# Fitting a minibinder to a DUF4304 protein

A tryptophan sits in a loop just past the end of a strand in this DUF4304 domain-containing protein from Bacteroidales, with other aromatic side chains around it. That patch was the site for a 63-residue helical minibinder.

Target sequence: MKIQDVKKHIFSTLEPFAAANGFKILRGRFALSRKVGSRTDGIFFTYCSWGFEVNIFPYVRVDYGEITTICNDCGFTLNHSAFINLLLLQRIKLQGFNPDLRWKMQVAKTDRFILLDNEYDDYNRLDMGLSPLLPIALDFLSQYDSIDSIDRLFNTMPIEQYSPYCSGLDTHCMVGLISAKLSNNADYENVKRMYQRIVKKEDFTSEMKSSFLRVVAYLEQI

Starting binder: SIEEMLKKLVIMAKKLIKQMKIGDPDTVNAYRTSFMYHINRYSKATGKSTDEILMELAAILAR

Backbone model:
């Protein structure tokens, strides 16, 4: 199975959806992209092409340039403000989230589409599995359509475990703090103290901890 | 089998290295995550450490 053939198939399947919803197809980035003011919406795919199988991981994302720029300028690489695997999101909507769900789906390989050969059955199964994810992606994009919604997403839960809408606790601390400041969260000072405590306590790299201090310093100036 | 696990690891290592040169960060991370999962499975099956396995793979790829 060749990844280029799989990509071609996925874009062909998604072309009507992209046109109907105002997405550009970015073939070089394996993504659908849509700009709405200062926000970029995305439905994107990562992959592993091993020769003996192809794995396709479907994602939805929002990106607020204000958040990403602050992180990157402070030495913390941030690619997305919030994002999630669409198969994981589908599972959360059916049965709720628990801390082990992401790991369990990774082990079971249920966070991806698996194609073993170029047979019609693999592509048909991909299309059938992808179709119900599209309205789920649109619902996510509608729900997280402001920095205020990003603040609520990351700052409503106890922080003993990181949000399923980011890659780890370090990212959660960064996006949570920045979104609280930019949304004028009335509880920002308490949110800041909470993340400062977490960053001091956690076994993060010295580079990440240094970047976090730079973010705090920057946010105090604005 | 252990032999088949190693054959897959060699393939995966070659593909990961290629992706690290040309792939986007999210896709590179997908390759790395899957590679490390299979490294851990091979480690459990053989009793070898991750470092020993990485050095074994490096030697195979250098041939």
């Amino acid at each position: 199975m060749k990844i280029q053939d799989v990509k071609k198939h996925i874009f062909s399947t998604l072309e009507p959806f992209a046109a109907a919803n105002g997405f550009k197809i970015l073939r070089g980035r394996f993504a659908l992209s849509r700009k709405v003011g200062s926000r970029t919406d995305g439905i994107f795919f990562t992959y592993c092409s091993w020769g003996f199988e192809v794995n396709i991981f479907p994602y939805v994302r929002v990106d607020y340039g204000e958040i990403t720029t602050i992180c990157n300028d402070c030495g913390f690489t941030l690619n997305h403000s919030a994002f999630i695997n669409l198969l994981l999101l589908q599972r959360i909507k059916l049965q709720g989230f628990n801390p082990d769900l992401r790991w369990k789906m990774q082990v079971a390989k249920t966070d991806r589409f698996i194609l073993l050969d170029n047979e019609y059955d693999d592509y048909n199964r991909l299309d059938m599995g992808l179709s119900p994810l599209l309205p789920i992606a649109l619902d996510f994009l509608s729900q997280y359509d402001s920095i205020d919604s990003i603040d609520r997403l990351f700052n409503t839960m106890p922080i003993e475990q990181y949000s399923p809408y980011c890659s780890g606790l370090d990212t959660h601390c960064m996006v949570g703090l920045i979104s609280a400041k930019l949304s004028n969260n009335a509880d920002y000072e308490n949110v800041k103290r909470m993340y400062q405590r977490i960053v001091k306590k956690e076994d993060f790299t010295s580079e990440m901890k240094s970047s976090f201090l730079r973010v705090v310093a920057y946010l105090e100036q604005i | 089998s252990i032999e088949e696990m190693l054959k897959k690891l060699v393939i995966m290592a070659k593909k990961l290295i290629k992706q690290m040169k040309i792939g986007d960060p999210d896709t590179v991370n997908a390759y790395r995550t899957s590679f490390m999962y299979h490294i851990n499975r091979y480690s459990k099956a053989t009793g070898k450490s991750t470092d020993e396995i990485l050095m074994e793979l490096a030697a195979i790829l250098a041939r």

All structures and effects on binding described here came from computation, not from experiment.

In the starting model, K8, M12 and K15 of the binder's first helix lay against the target loop carrying W50 and F52. The second helix ran along the target's strands, from F44 to F57. Each variant was built on the running best and compared with it.

## The second helix and the target's strands

The first variant combined E to R at position 4, L to Y at 16, A to L at 30 and K to R at 48, and was predicted to diminish binding sharply. Of these binder residues, only A30 had made steady contact, resting on the target's F57. The variant could not be placed reliably on the target. Leucine may have been too bulky there, but it was not tested alone.

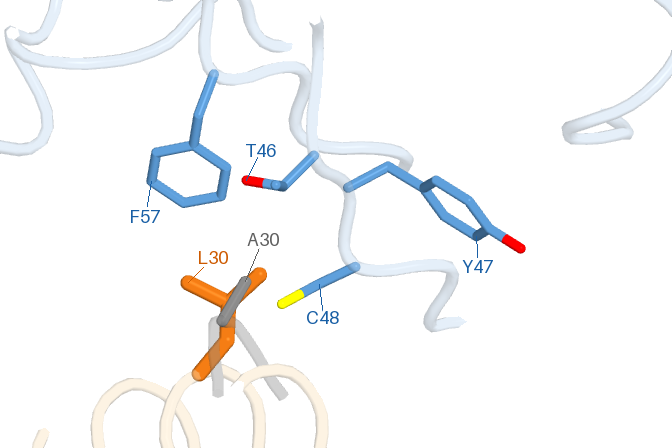
A to L at binder position 30 near target T46, Y47, C48 and F57, with the old side chain gray, the new one orange and target residues blue. Here and below, any dashes link polar atoms that lie close in one sampled model; some don't hold up in repeat predictions, and the text doesn't count them.

D to E at position 26 was predicted to be deleterious. The binder's aspartate had leaned on the target's F44 and hydrogen-bonded to its H80, whereas glutamate gave no dependable model of the complex. Both carry a negative charge, so the extra methylene may have pushed the carboxylate out of position.

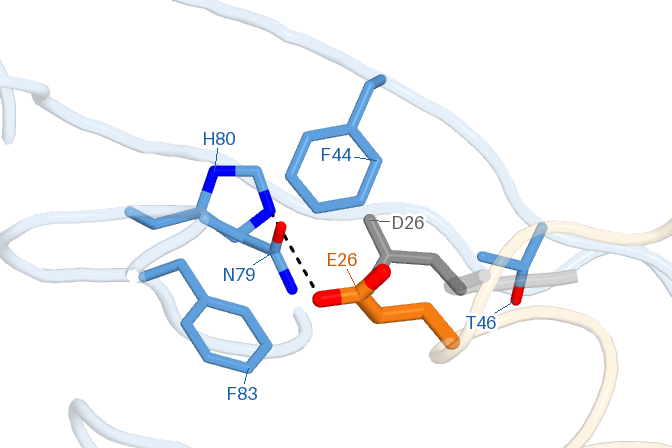
D to E at binder position 26 near target F44, N79 and H80.

Pairing I to M at position 11 with Y to I at 31 was predicted to diminish binding greatly. The binder's I11 had only grazed the target loop, but its Y31 had nestled against target Y47, C48 and W50 and hydrogen-bonded to the backbone of S49. Isoleucine has neither ring nor hydroxyl, a plausible reason why no clear binding mode emerged.

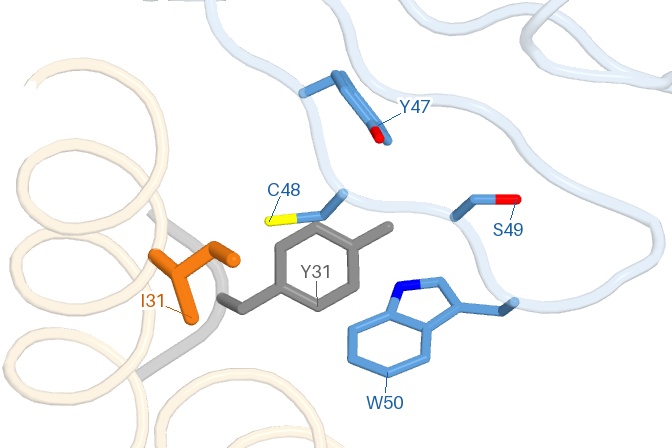
Y to I at binder position 31 near target Y47, C48, S49 and W50.

K to L at position 8, I to V at 11, T to F at 27 and Y to I at 31 were together predicted to be strongly deleterious. Besides removing the tyrosine, they replaced binder residues that had touched the target's F52 (K8) and Y47 (T27). The complex became uncertain, and no one mutation could be blamed.

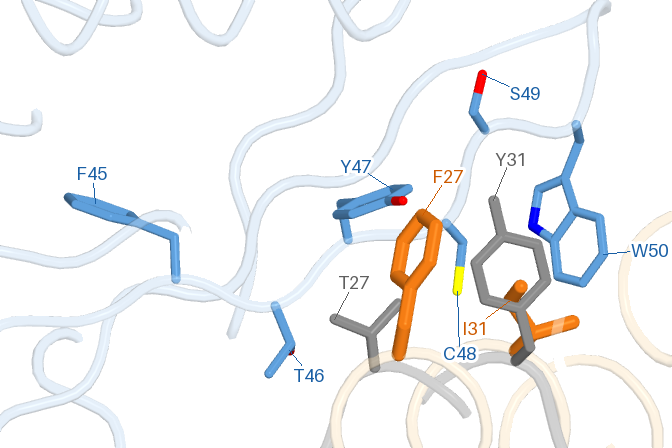
Y to I at binder position 31 and T to F at 27, laid onto the earlier pose near target Y47, S49 and W50.

A variant with E to K at position 4, L to F at 6, K to E at 18 and D to E at 26 was predicted to diminish binding severely, and it had no trustworthy placement. Only the binder's D26 had been in steady contact. The drop exceeded that for glutamate alone, so the other mutations probably contributed in ways the contacts did not reveal.

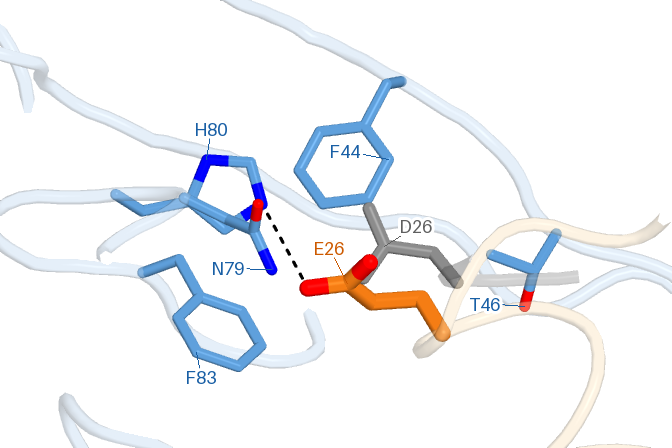
D to E at binder position 26 beside target F44, T46 and H80.

On its own, Y to A at position 31 was predicted to be highly deleterious. A methyl group could replace neither the ring's packing nor the hydrogen bond to the target's S49, and the model no longer settled on a binding mode. This suggested that the binder's tyrosine anchored the interface.

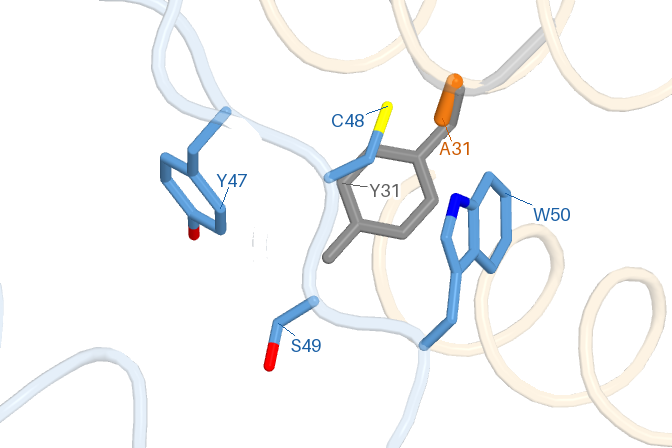
Y to A at binder position 31, laid onto the earlier pose near target Y47, C48, S49 and W50.

A to T at position 30 was predicted to boost binding. Threonine kept alanine's contact with the target's F57 while also touching and hydrogen-bonding to its T46, and the binder's D26 now packed against target H80. A compact side chain with both a methyl and a hydroxyl seemed to suit this partly polar spot. The variant became the running best.

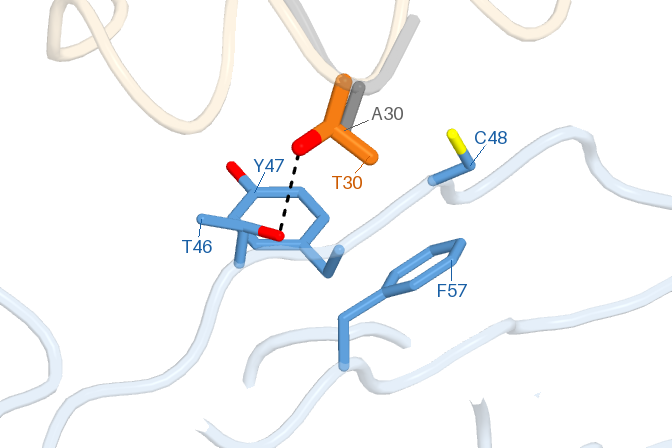
A to T at binder position 30 near target T46 and F57.

## The second helix and the patch around Q106

S to H at position 34, together with K to R at 48, was predicted to be beneficial, and both were carried forward. The binder's serine had by then only brushed target C48 and W50, while histidine reached C48, F57 and Q106. Binder position 48 made no lasting contact either way, so the better-filled space at 34 was the likelier cause, though unproven.

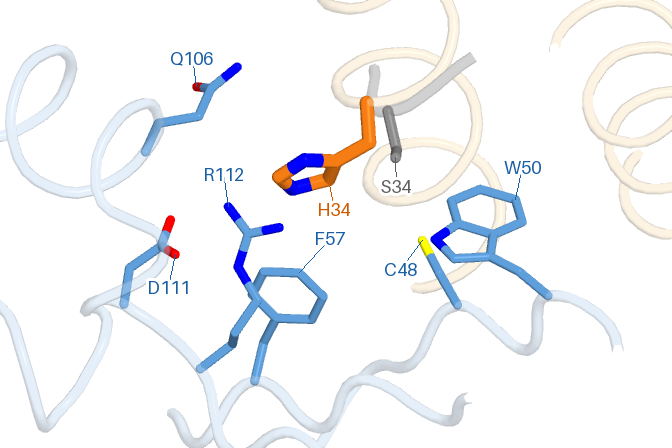
S to H at binder position 34 near target C48, F57 and Q106.

For Y to T at position 37, the predicted effect was neutral. The binder lost its tyrosine's contact with target W103, and its K15 slipped off S49. Meanwhile, binder H34 hydrogen-bonded to target R112, and binder R41 to the backbone of V107, though this put R41 near the target's similarly charged K109. Gains and losses may have cancelled, and the tyrosine stayed.

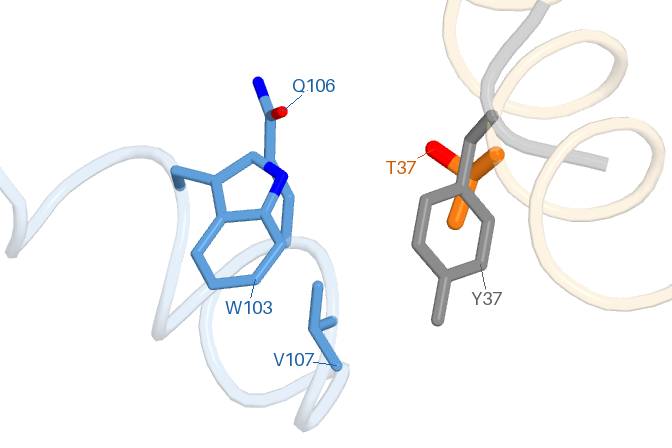
Y to T at binder position 37 near target W103, Q106 and V107.

## Both helices and the surface around W50

K to R at position 8 and Q to N at 19 were jointly predicted to boost binding. The binder's K8 no longer held a steady contact in the running best, and arginine reached the target's F52, a ring that suits its flat guanidinium group. The shorter asparagine gave up glutamine's hydrogen bond to target Y47, and binder K15 left S49. Arginine may have outweighed these losses, but was not tested separately. Both mutations were kept.

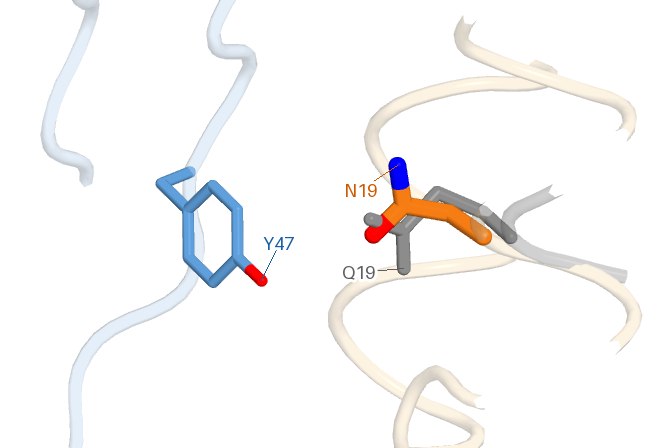
Q to N at binder position 19 near target Y47.

I to L at position 2 with K to R at 7 was predicted to leave binding about the same. Neither binder position engaged the target before or after these conservative swaps, and they were not retained.

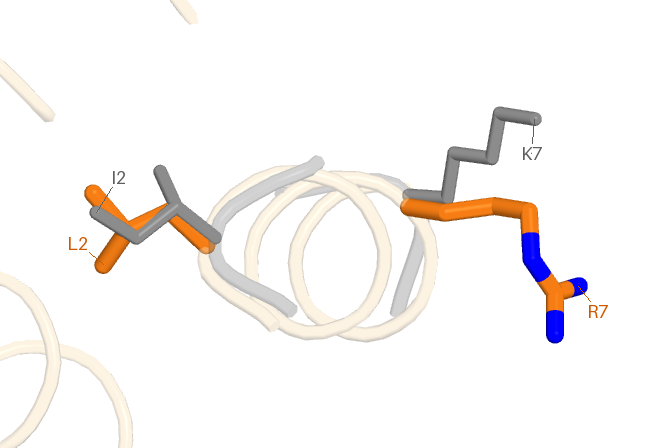
I to L at binder position 2 and K to R at 7, with no target residue close enough to draw.

Y to L at position 31 was predicted to diminish binding drastically, leaving the binder without a convincing placement. Leucine is hydrophobic, but it could not supply a flat ring against the target's Y47 and W50 or a hydrogen bond to S49. As with alanine and isoleucine, either loss might have been responsible.

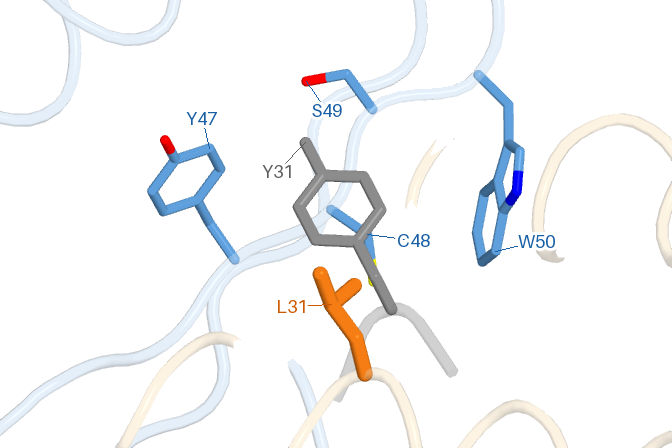
Y to L at binder position 31 near target Y47, C48, S49 and W50.

The combination of R to Y at position 8 and H to F at 34 was predicted to be very deleterious. Tyrosine lost arginine's contact with the target's F52 and only skimmed W50, while phenylalanine kept C48 but lost F57 and Q106. Binder M12 also came off F52, and a new hydrogen bond from binder Y31 to target S49 evidently did not compensate. Either mutation could have disturbed the fit.

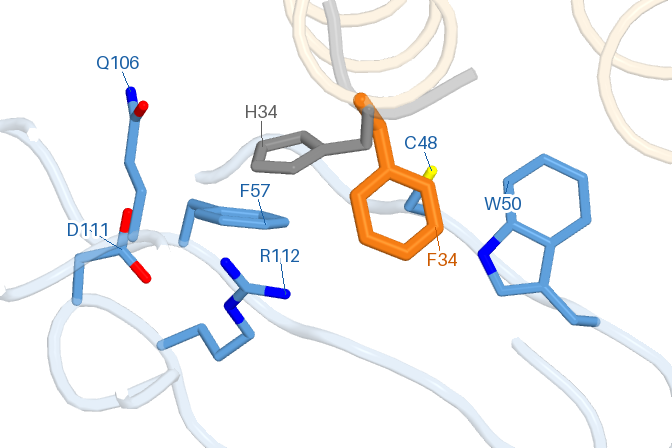
H to F at binder position 34 near target C48, F57 and Q106.

With K to I at position 15 and T to A at 30, predicted binding was greatly diminished and the complex could not be modelled with confidence. The mutations removed the long lysine lying on the target's W50 and the hydroxyl bonded to its T46. Alanine had been tolerated in the starting binder, so losing the lysine probably mattered too.

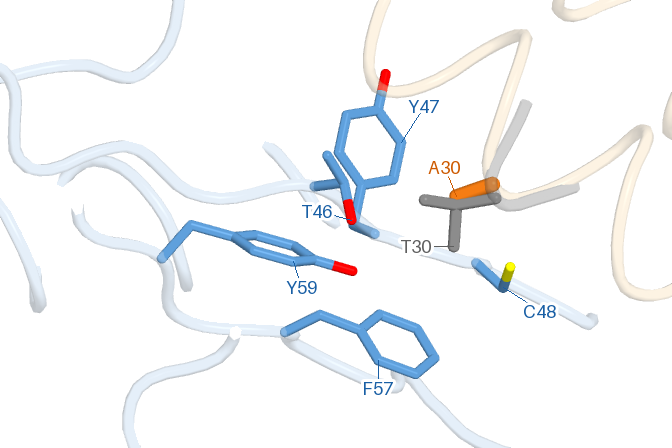
T to A at binder position 30 near target T46 and F57.

L to F at position 6, L to Y at 16, M to Q at 20 and E to R at 56 were predicted to be beneficial as a set, and were kept. None of these binder positions had been in steady contact, and afterwards only Y16 lightly touched the target's W50. The contacts did not explain the gain.

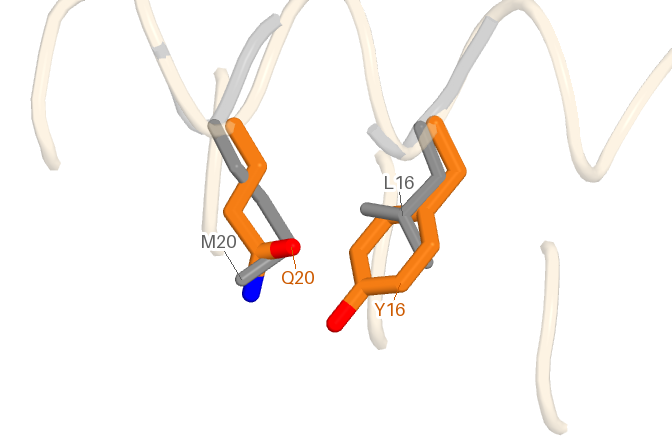
L to Y at binder position 16 and M to Q at 20, with no target residue close enough to draw.

## What this target wants from a binder

That last variant was the best overall, with a confidently modelled interface and predicted binding far above that of the starting design.

Final binder: SIEEMFKRLVIMAKKYIKNQKIGDPDTVNTYRTHFMYHINRYSKATGRSTDEILMRLAAILAR

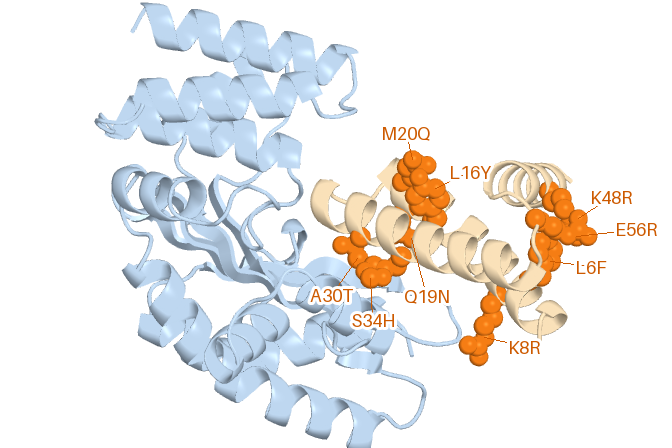
The final complex, with the target pale blue, the binder pale orange and side chains that differ from the start as orange spheres.

The predictions favored a second helix built around tyrosine at binder position 31, packed against target Y47, C48 and W50 and hydrogen-bonded to the S49 backbone. They also favored a short acid, aspartate, at 26 for the target's H80, and a small hydroxyl-bearing threonine at 30 for its T46 and F57. Binder T27 rested on target Y47, while Y37, against W103 and V107, appeared replaceable.

Evidence from combined mutations pointed to histidine at binder position 34, reaching target C48, F57 and Q106, and arginine at 8, against F52. Binder I11, M12 and K15 completed the cover of the target's W50 and F52 loop with nonpolar surface.

The predictions argued most clearly against an aliphatic residue at binder position 31 or a longer acid at 26. Leucine at 30, phenylalanine at 27 or 34, tyrosine at 8 and isoleucine at 15 also deserved caution, although each was seen only alongside other mutations.